The binder covered a surface of a bacterial DUF4307 domain-containing protein formed mainly by β-strands and neighboring loops, where hydrophobic side chains lay among polar groups and exposed backbone. The starting design was an 89-residue, three-helix minibinder that met this surface chiefly through its third helix.

Target sequence: MHLNQRYGNARQLNWKVPAIIALALGLPWLIWSATHHSLPEIRYTLISFESDPTSTTPSIDITYEVKRRNPMVPITCTLVARDIDKNIVGEFADQIPATTTSVSTRKTRVLARSIPVNAAVIRCATT

Starting binder sequence: NMVEEVMRILRIIIRILQILNRAISEGSMEYNPEELRRDIERFKREILRQERIFRRIARERGVSLIDQIRVLSLFGMAEEFLNDILRLL

This is the structural model for those sequences.
Amino acid sequence: MHLNQRYGNARQLNWKVPAIIALALGLPWLIWSATHHSLPEIRYTLISFESDPTSTTPSIDITYEVKRRNPMVPITCTLVARDIDKNIVGEFADQIPATTTSVSTRKTRVLARSIPVNAAVIRCATT
Amino acid sequence: NMVEEVMRILRIIIRILQILNRAISEGSMEYNPEELRRDIERFKREILRQERIFRRIARERGVSLIDQIRVLSLFGMAEEFLNDILRLL
Repeated sequence: MHLNQRYGNARQLNWKVPAIIALALGLPWLIWSATHHSLPEIRYTLISFESDPTSTTPSIDITYEVKRRNPMVPITCTLVARDIDKNIVGEFADQIPATTTSVSTRKTRVLARSIPVNAAVIRCATT
Repeated sequence: NMVEEVMRILRIIIRILQILNRAISEGSMEYNPEELRRDIERFKREILRQERIFRRIARERGVSLIDQIRVLSLFGMAEEFLNDILRLL
């Protein structure tokens, strides 16, 4: 019997408290998901981002993929651009219309108020 | 030079993370989700630690802003790929 493959009571200061908190947050969410037959309705994955630091217009191009369980439901994905210090310097709402295919590859530009270094999709939701 | 070596290493890491993401997404890989999540979270913490070290060294050695942007963009991409993998698990 391996202690690290089963729940263990090895005492590390306050380890029980973080574990209980994680279970209290994670378990109700999992149960809720299962009772709604929920795989996520909307899945998104970053493919790449690219900026031109020599450009006079601060912007960053982001390519990402969205998978919808029901492609006939239009969605909006919120994109952010971040600077070198990870501050958000741009935000864009990409509105994705209803389509016949479950997978949509999106390429869009996020305008920024200062030089962007990174970009990400922070959420997608039904419009 | 140091910047080029760091970028080379980060590109390799990003490629590996892309391959891992695809393998998990396609179900072409057998894994224990809890063990993999724990390993990915540990690796993410290490990537963030290495980013902080790079920022310190870049400041000490006067690395150009353009080179800092190039490297930190790759660190950011690695972090986002790790976040994507964690969403799958």

All structures and binding outcomes described here were computed, and none was measured. Each variant was made by changing the template, the best binder up to that point, and was compared with it.

Checked in silico, Glu80 to Ile looked like a severe downgrade in binding. The third-helix glutamate had rested against target Leu46 and Ala120, yet isoleucine gave no reliable pose. Hydrophobic neighbors evidently did not guarantee that a branched hydrocarbon would suit the site, and the template was kept.

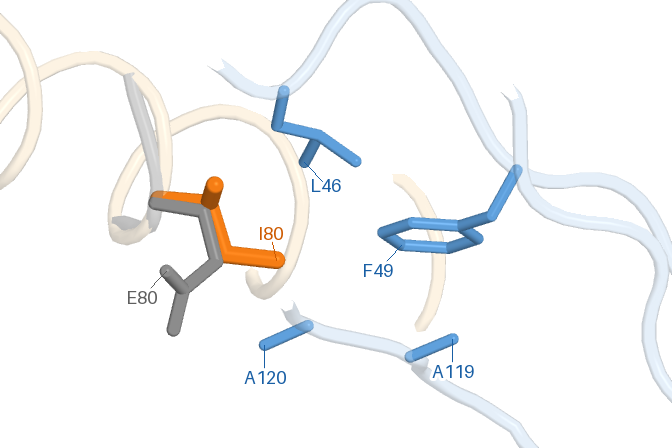
Glu80 to Ile near target Leu46 and Ala120, with the old side chain in gray, the new one in orange and target residues in blue. In every panel, a dashed line is a polar contact in that particular model; the text goes by what most predictions agree on, which may be fewer bonds.

The variant combining Ile66 to Val and Ser73 to Gln behaved in the model as a compromised binder and was discarded. In the third helix, Ile66 had made no steady contact, whereas Ser73 had hydrogen-bonded to the backbone of target Val117. The variant could not be placed confidently, perhaps because glutamine was too long, although the changes were not separated.

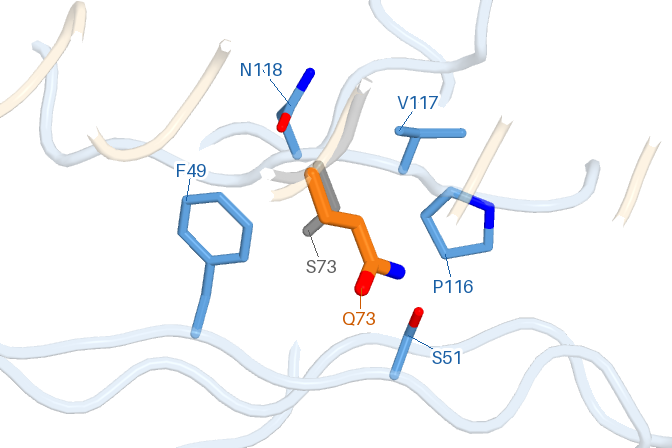
Ser73 to Gln near target Phe49 and Val117.

For Asn21 to Tyr, binding was expected to be stronger than the template's. The first-helix asparagine had only grazed target Thr45; tyrosine lay against it and hydrogen-bonded to the backbone of target Tyr44, plausibly because its ring supplied both reach and surface. The pose shifted, with binder Arg22 forming a salt bridge to target Glu65 and the binder's Ser25 backbone bonding to target Arg43. This variant became the template.

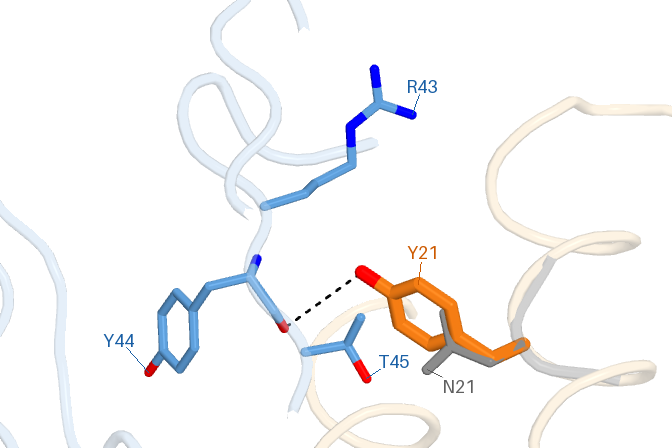
Asn21 to Tyr beside target Arg43, Tyr44 and Thr45.

According to the prediction, Gly27 to Ile, Ile69 to Tyr and Ser73 to Trp together made the binder far worse at holding the target. Loop residue Gly27 had lacked a steady partner, while Ile69 had touched target Val117, and Ser73 both Val117 and Phe49. Two large rings may have crowded this patch, or the loop may have needed glycine's flexibility. No credible complex emerged, and none of the changes was kept.

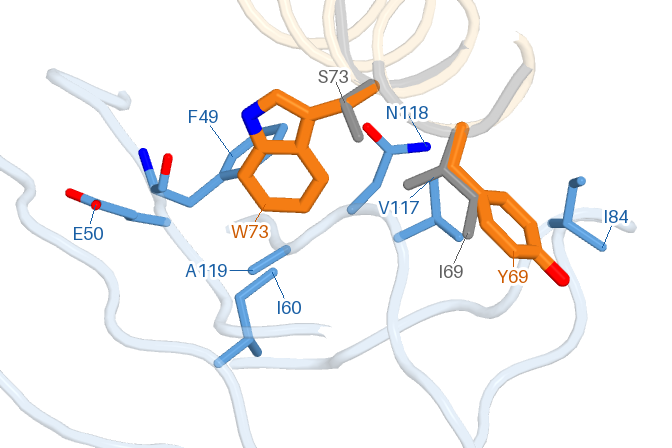
Ser73 to Trp and Ile69 to Tyr near target Phe49, Ile84 and Val117.

Changing Glu51 to Gln sharply lowered predicted affinity and was rejected. This second-helix glutamate had formed a salt bridge with target Lys86. Glutamine is similar in size but neutral, so the loss of a dependable pose suggested that the charge mattered.

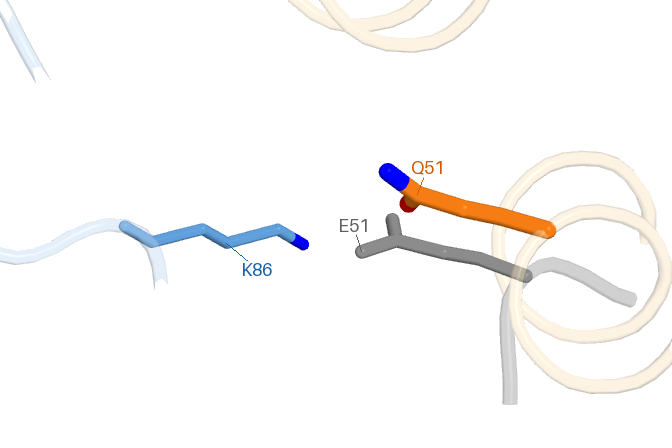
Glu51 to Gln beside target Lys86.

Assessed computationally, Tyr21 to His with Phe81 to Ile looked like a major downgrade, and both were dropped. Tyr21 had engaged target Tyr44 and Thr45, and third-helix Phe81 had covered target Leu46 and Ile47. Both replacements were smaller, and either could have explained the uncertain placement by leaving the strand less well covered.

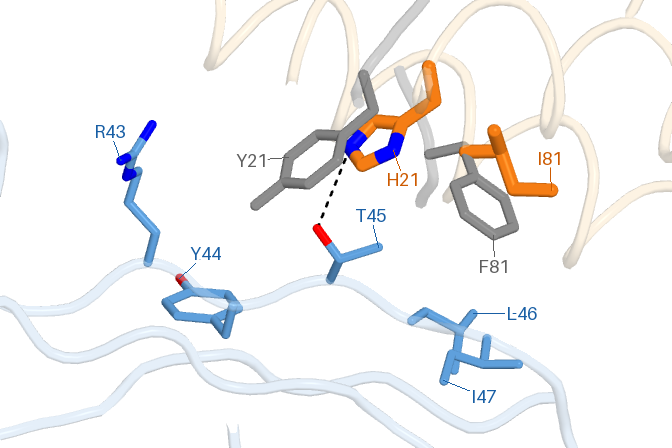
Tyr21 to His and Phe81 to Ile along target Arg43 to Ile47.

The Asp84 to Lys variant behaved in the model as a badly compromised binder and was set aside. From the third helix, aspartate had hydrogen-bonded to target Thr45 and the backbone of target Leu46. A long, positive side chain cannot accept such bonds, which may be why no convincing pose was found.

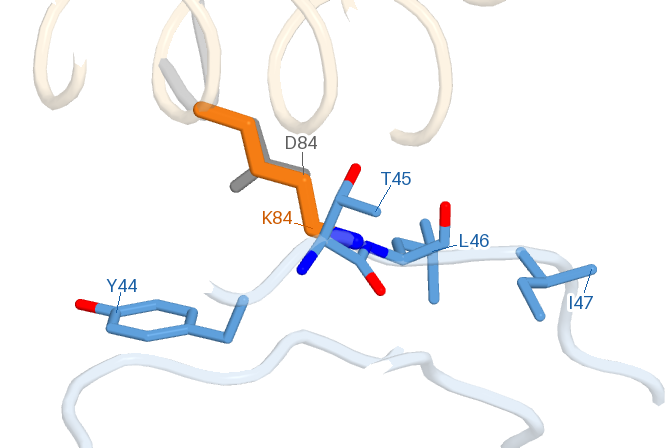
Asp84 to Lys near target Thr45 and Leu46.

With Gln18 to Arg, Glu30 to Pro and Ser73 to Ala, binding was expected to exceed the template's. In the first helix, Arg18 hydrogen-bonded to the backbone of target Ile47, which glutamine had only brushed. Loop residue Pro30 settled against target Ser33, replacing a marginal contact with target Ile31. Ala73 stayed against target Phe49 without serine's hydrogen bond, so that bond appeared dispensable. All three changes were carried forward, with the credit undivided.

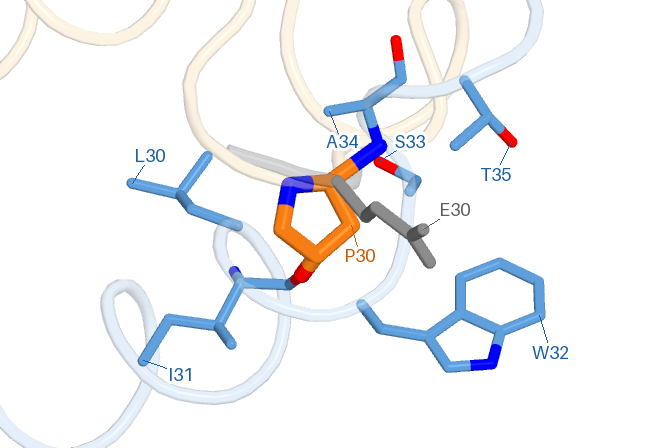
Glu30 to Pro near target Ile31, Trp32 and Ser33.

The prediction for Asp84 to Asn was a binder worse at holding the target, so aspartate stayed. Asparagine kept the backbone bond to target Leu46 and still touched target Thr45, but no longer hydrogen-bonded to it. The pose shifted, and binder Arg18, Arg22 and Ser25 lost polar contacts, although others formed. The decline was milder than with lysine, suggesting that shape preserved part of aspartate's role.

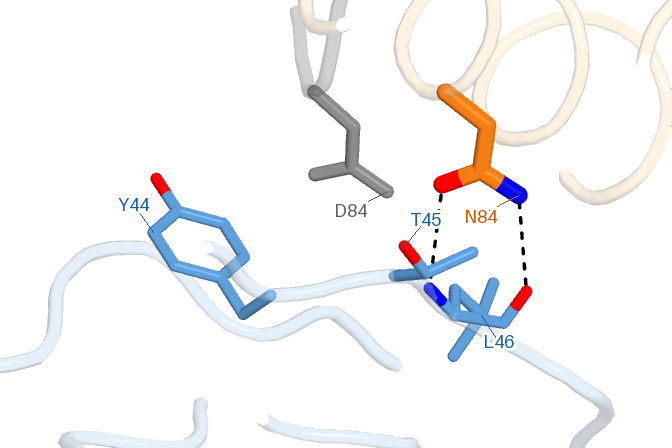
Asp84 to Asn beside target Tyr44, Thr45 and Leu46.

Together, Arg8 to Thr and Asp84 to Arg greatly reduced computed affinity and were not retained. First-helix Arg8 had made no lasting contact, whereas Asp84 had bonded to target Thr45 and Leu46. The unresolved pose echoed the lysine result, making the positive residue at position 84 the likelier cause.

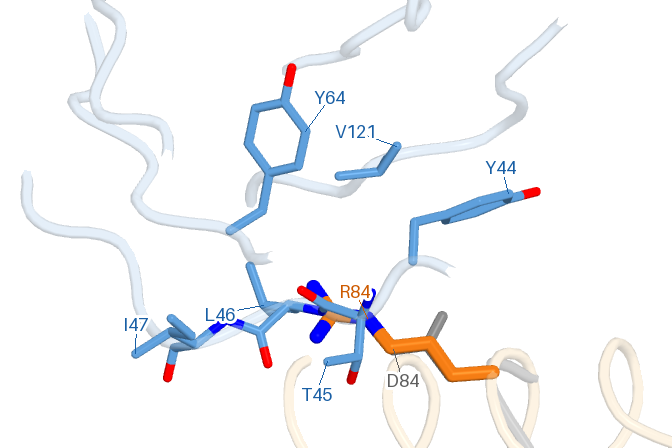
Asp84 to Arg near target Thr45, Leu46 and Tyr64.

Examined in silico, Tyr31 to Gln appeared to leave binding about the same, and the template stood. The loop tyrosine had lain against target His37; glutamine only skimmed target Ile31 and Trp32. As the pose shifted, binder Met29 took up His37 and binder Leu20 and Ile24 met Trp32, possibly offsetting the loss.

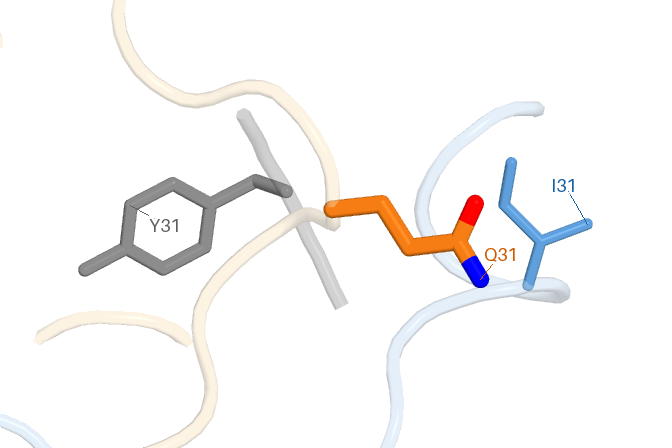
Tyr31 to Gln near target Ile31.

The variant carrying Arg61 to Gln and Phe81 to Tyr behaved as a much poorer binder in the prediction and was abandoned. Second-helix Arg61 had no regular partner, while Phe81 had rested on target Leu46. No trustworthy pose remained. Burying a hydroxyl there may have been costly, but an effect of the other change could not be excluded.

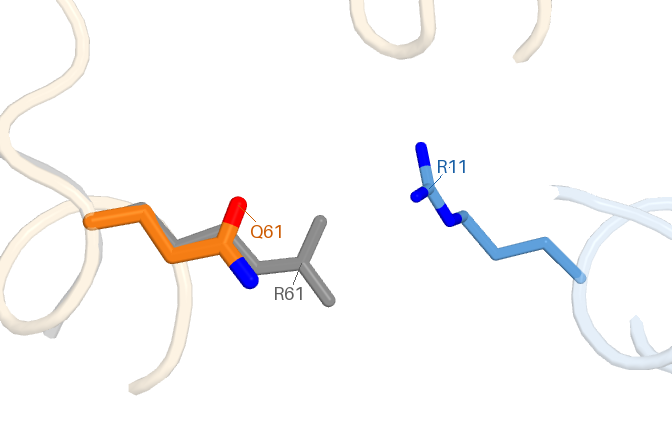
Arg61 to Gln near target Arg11.

For Tyr31 to Lys with Arg87 to Glu, expected binding was far weaker than the template's, and neither was adopted. Tyr31 had contacted target His37, and third-helix Arg87 had lain along target Tyr44 and hydrogen-bonded to it. The variant's position was left uncertain. Since position 31 had tolerated glutamine, the charge reversal at 87 was the stronger suspect, though lysine was never tested alone.

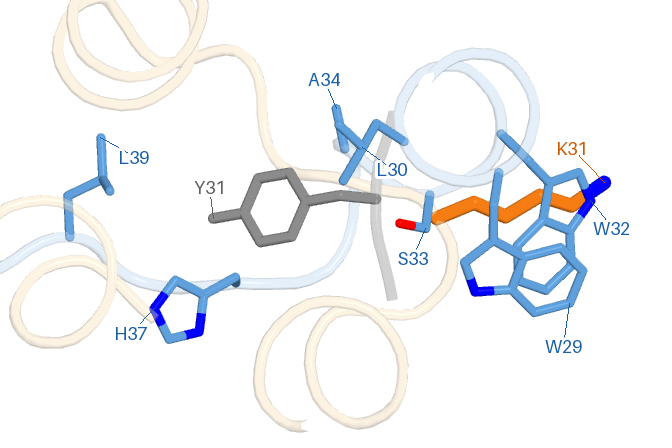
Tyr31 to Lys near target Trp32 and His37.

By the prediction, Ser25 to Asp and Leu72 to Phe made the binder better at holding the target. First-helix Ser25 had offered only a backbone bond to target Arg43, whereas aspartate formed salt bridges with both Arg43 and Lys67, complementing that positive patch. Third-helix Phe72 met target Ile84 as leucine had, and binder Arg55 gained a salt bridge with target Asp85. Either change could have contributed, and both entered the template.

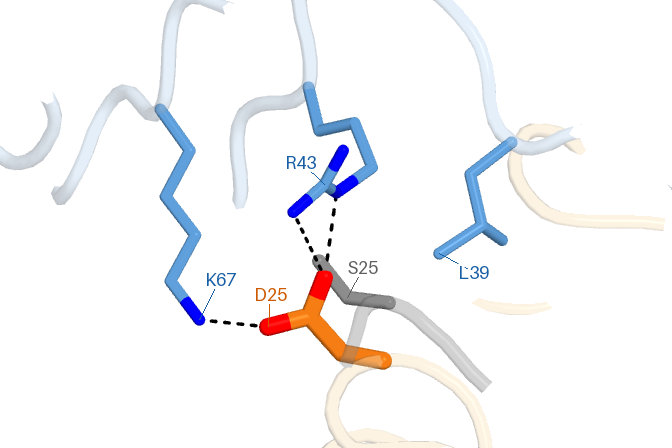
Ser25 to Asp beside target Arg43 and Lys67.

Changing Glu80 to Leu cut predicted affinity steeply, so glutamate remained. Its contacts with target Leu46 and Ala120 gave way to an ill-defined pose, as with isoleucine. Branching next to the backbone was therefore unlikely to be the whole problem. Glutamate's charge or shape seemed necessary, although its contacts did not show why.

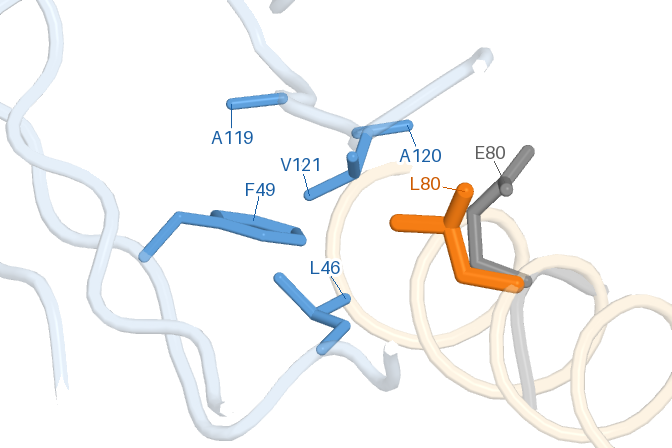
Glu80 to Leu near target Leu46 and Ala120.

In silico, Glu79 to Asp with Leu88 to Met looked like a downgrade, and this third-helix pair was not kept. Glu79 had formed a salt bridge with target Lys86, which the shorter aspartate apparently could not reach. Met88 preserved leucine's contact with target Arg43 and its backbone bond to target His37. The lost bridge was the more evident explanation, although the pose also moved.

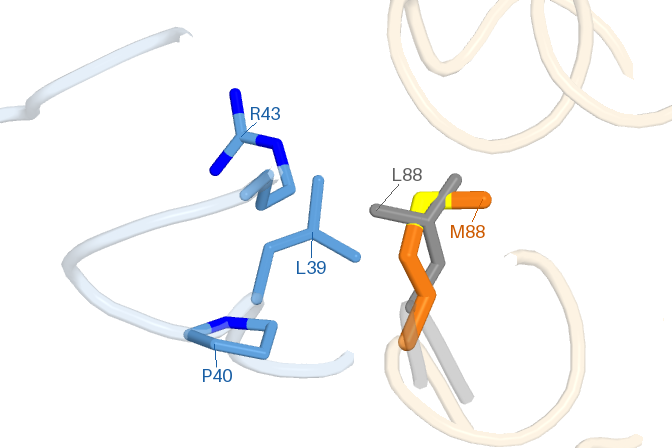
Leu88 to Met near target Pro40 and Arg43.

The variant with Glu5 to Gln, Asp25 to Asn and Arg55 to His behaved in the model as a severely weakened binder and was discarded. First-helix Glu5 had no steady contact, but Asp25 had paired with target Arg43 and Lys67, and second-helix Arg55 with target Asp85 and the Ile84 backbone. Removing charge at both sites could account for the lack of a reliable pose.

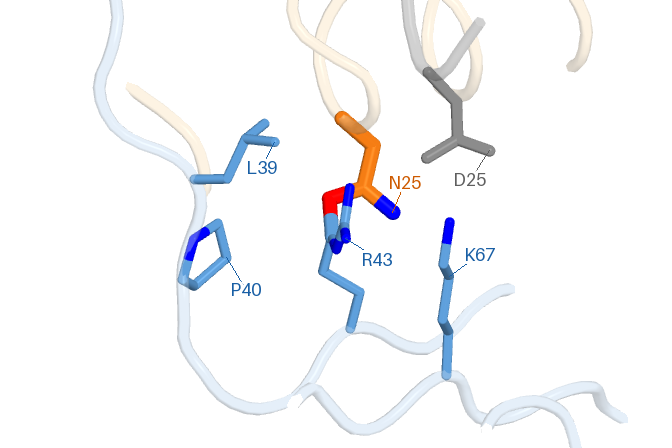
Asp25 to Asn near target Arg43 and Lys67.

For Ile16 to Thr with Val63 to Ile, binding was expected to be stronger than the template's, and both were kept. Neither original residue had steadily touched the target. First-helix Thr16 just grazed target Ala22, and loop residue Ile63 still had no partner. The pose shifted, bringing binder Ile13 onto target Pro18 and binder Phe43 onto target Ile21, so the benefit was probably indirect.

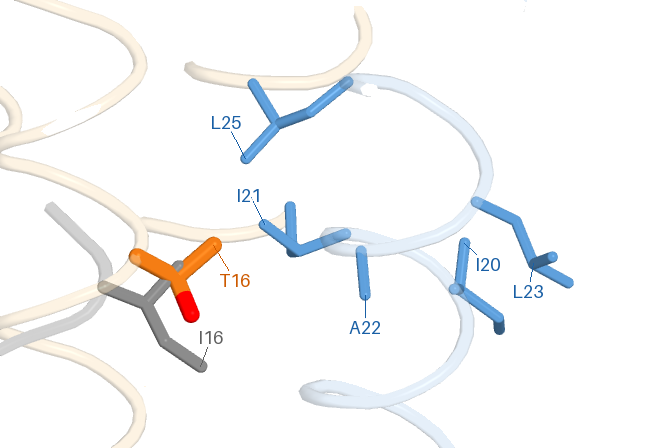
Ile16 to Thr near target Ile21 and Ala22.

This last variant was the best overall and was predicted, with a confidently modelled interface, to bind far better than the starting design. It carried Thr16, Arg18, Tyr21, Asp25, Pro30, Ile63, Phe72 and Ala73.

Final binder sequence: NMVEEVMRILRIIIRTLRILYRAIDEGSMPYNPEELRRDIERFKREILRQERIFRRIARERGISLIDQIRVFALFGMAEEFLNDILRLL

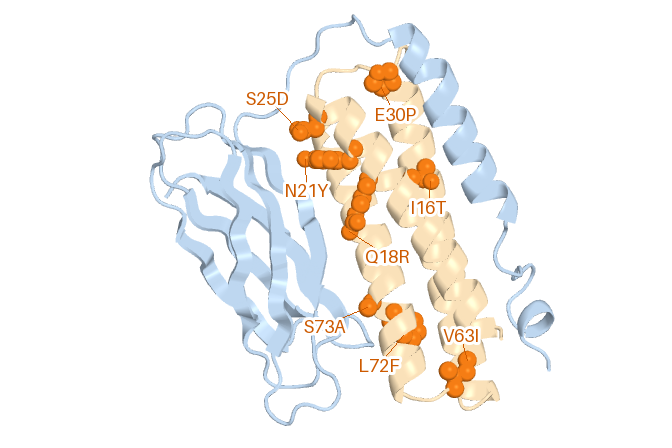
The final complex, with the target in pale blue, the binder in pale orange and side chains differing from the start as orange spheres.

Overall, the predictions favored acidic binder residues facing the target's basic groups: Glu51 and Glu79 at Lys86, and Asp25 at Arg43 and Lys67. Along the target strand from Tyr44 to Ile47, they favored the binder's Asp84 as a short, charged hydrogen-bond acceptor, Tyr21 as a large aromatic and Glu80 against Leu46. Evidence from combined changes also supported binder Arg18, Arg55, Arg87 and Phe81, and a small residue at position 73 against target Phe49. Nonpolar contacts with the target's helical segment around Pro18 and Ile21 appeared to extend the interface. The predictions argued most clearly against neutralizing binder Glu51, replacing Glu80 with branched hydrophobic residues, or removing or reversing the charge of Asp84, and more tentatively against shortening Glu79 or adding bulk at position 73.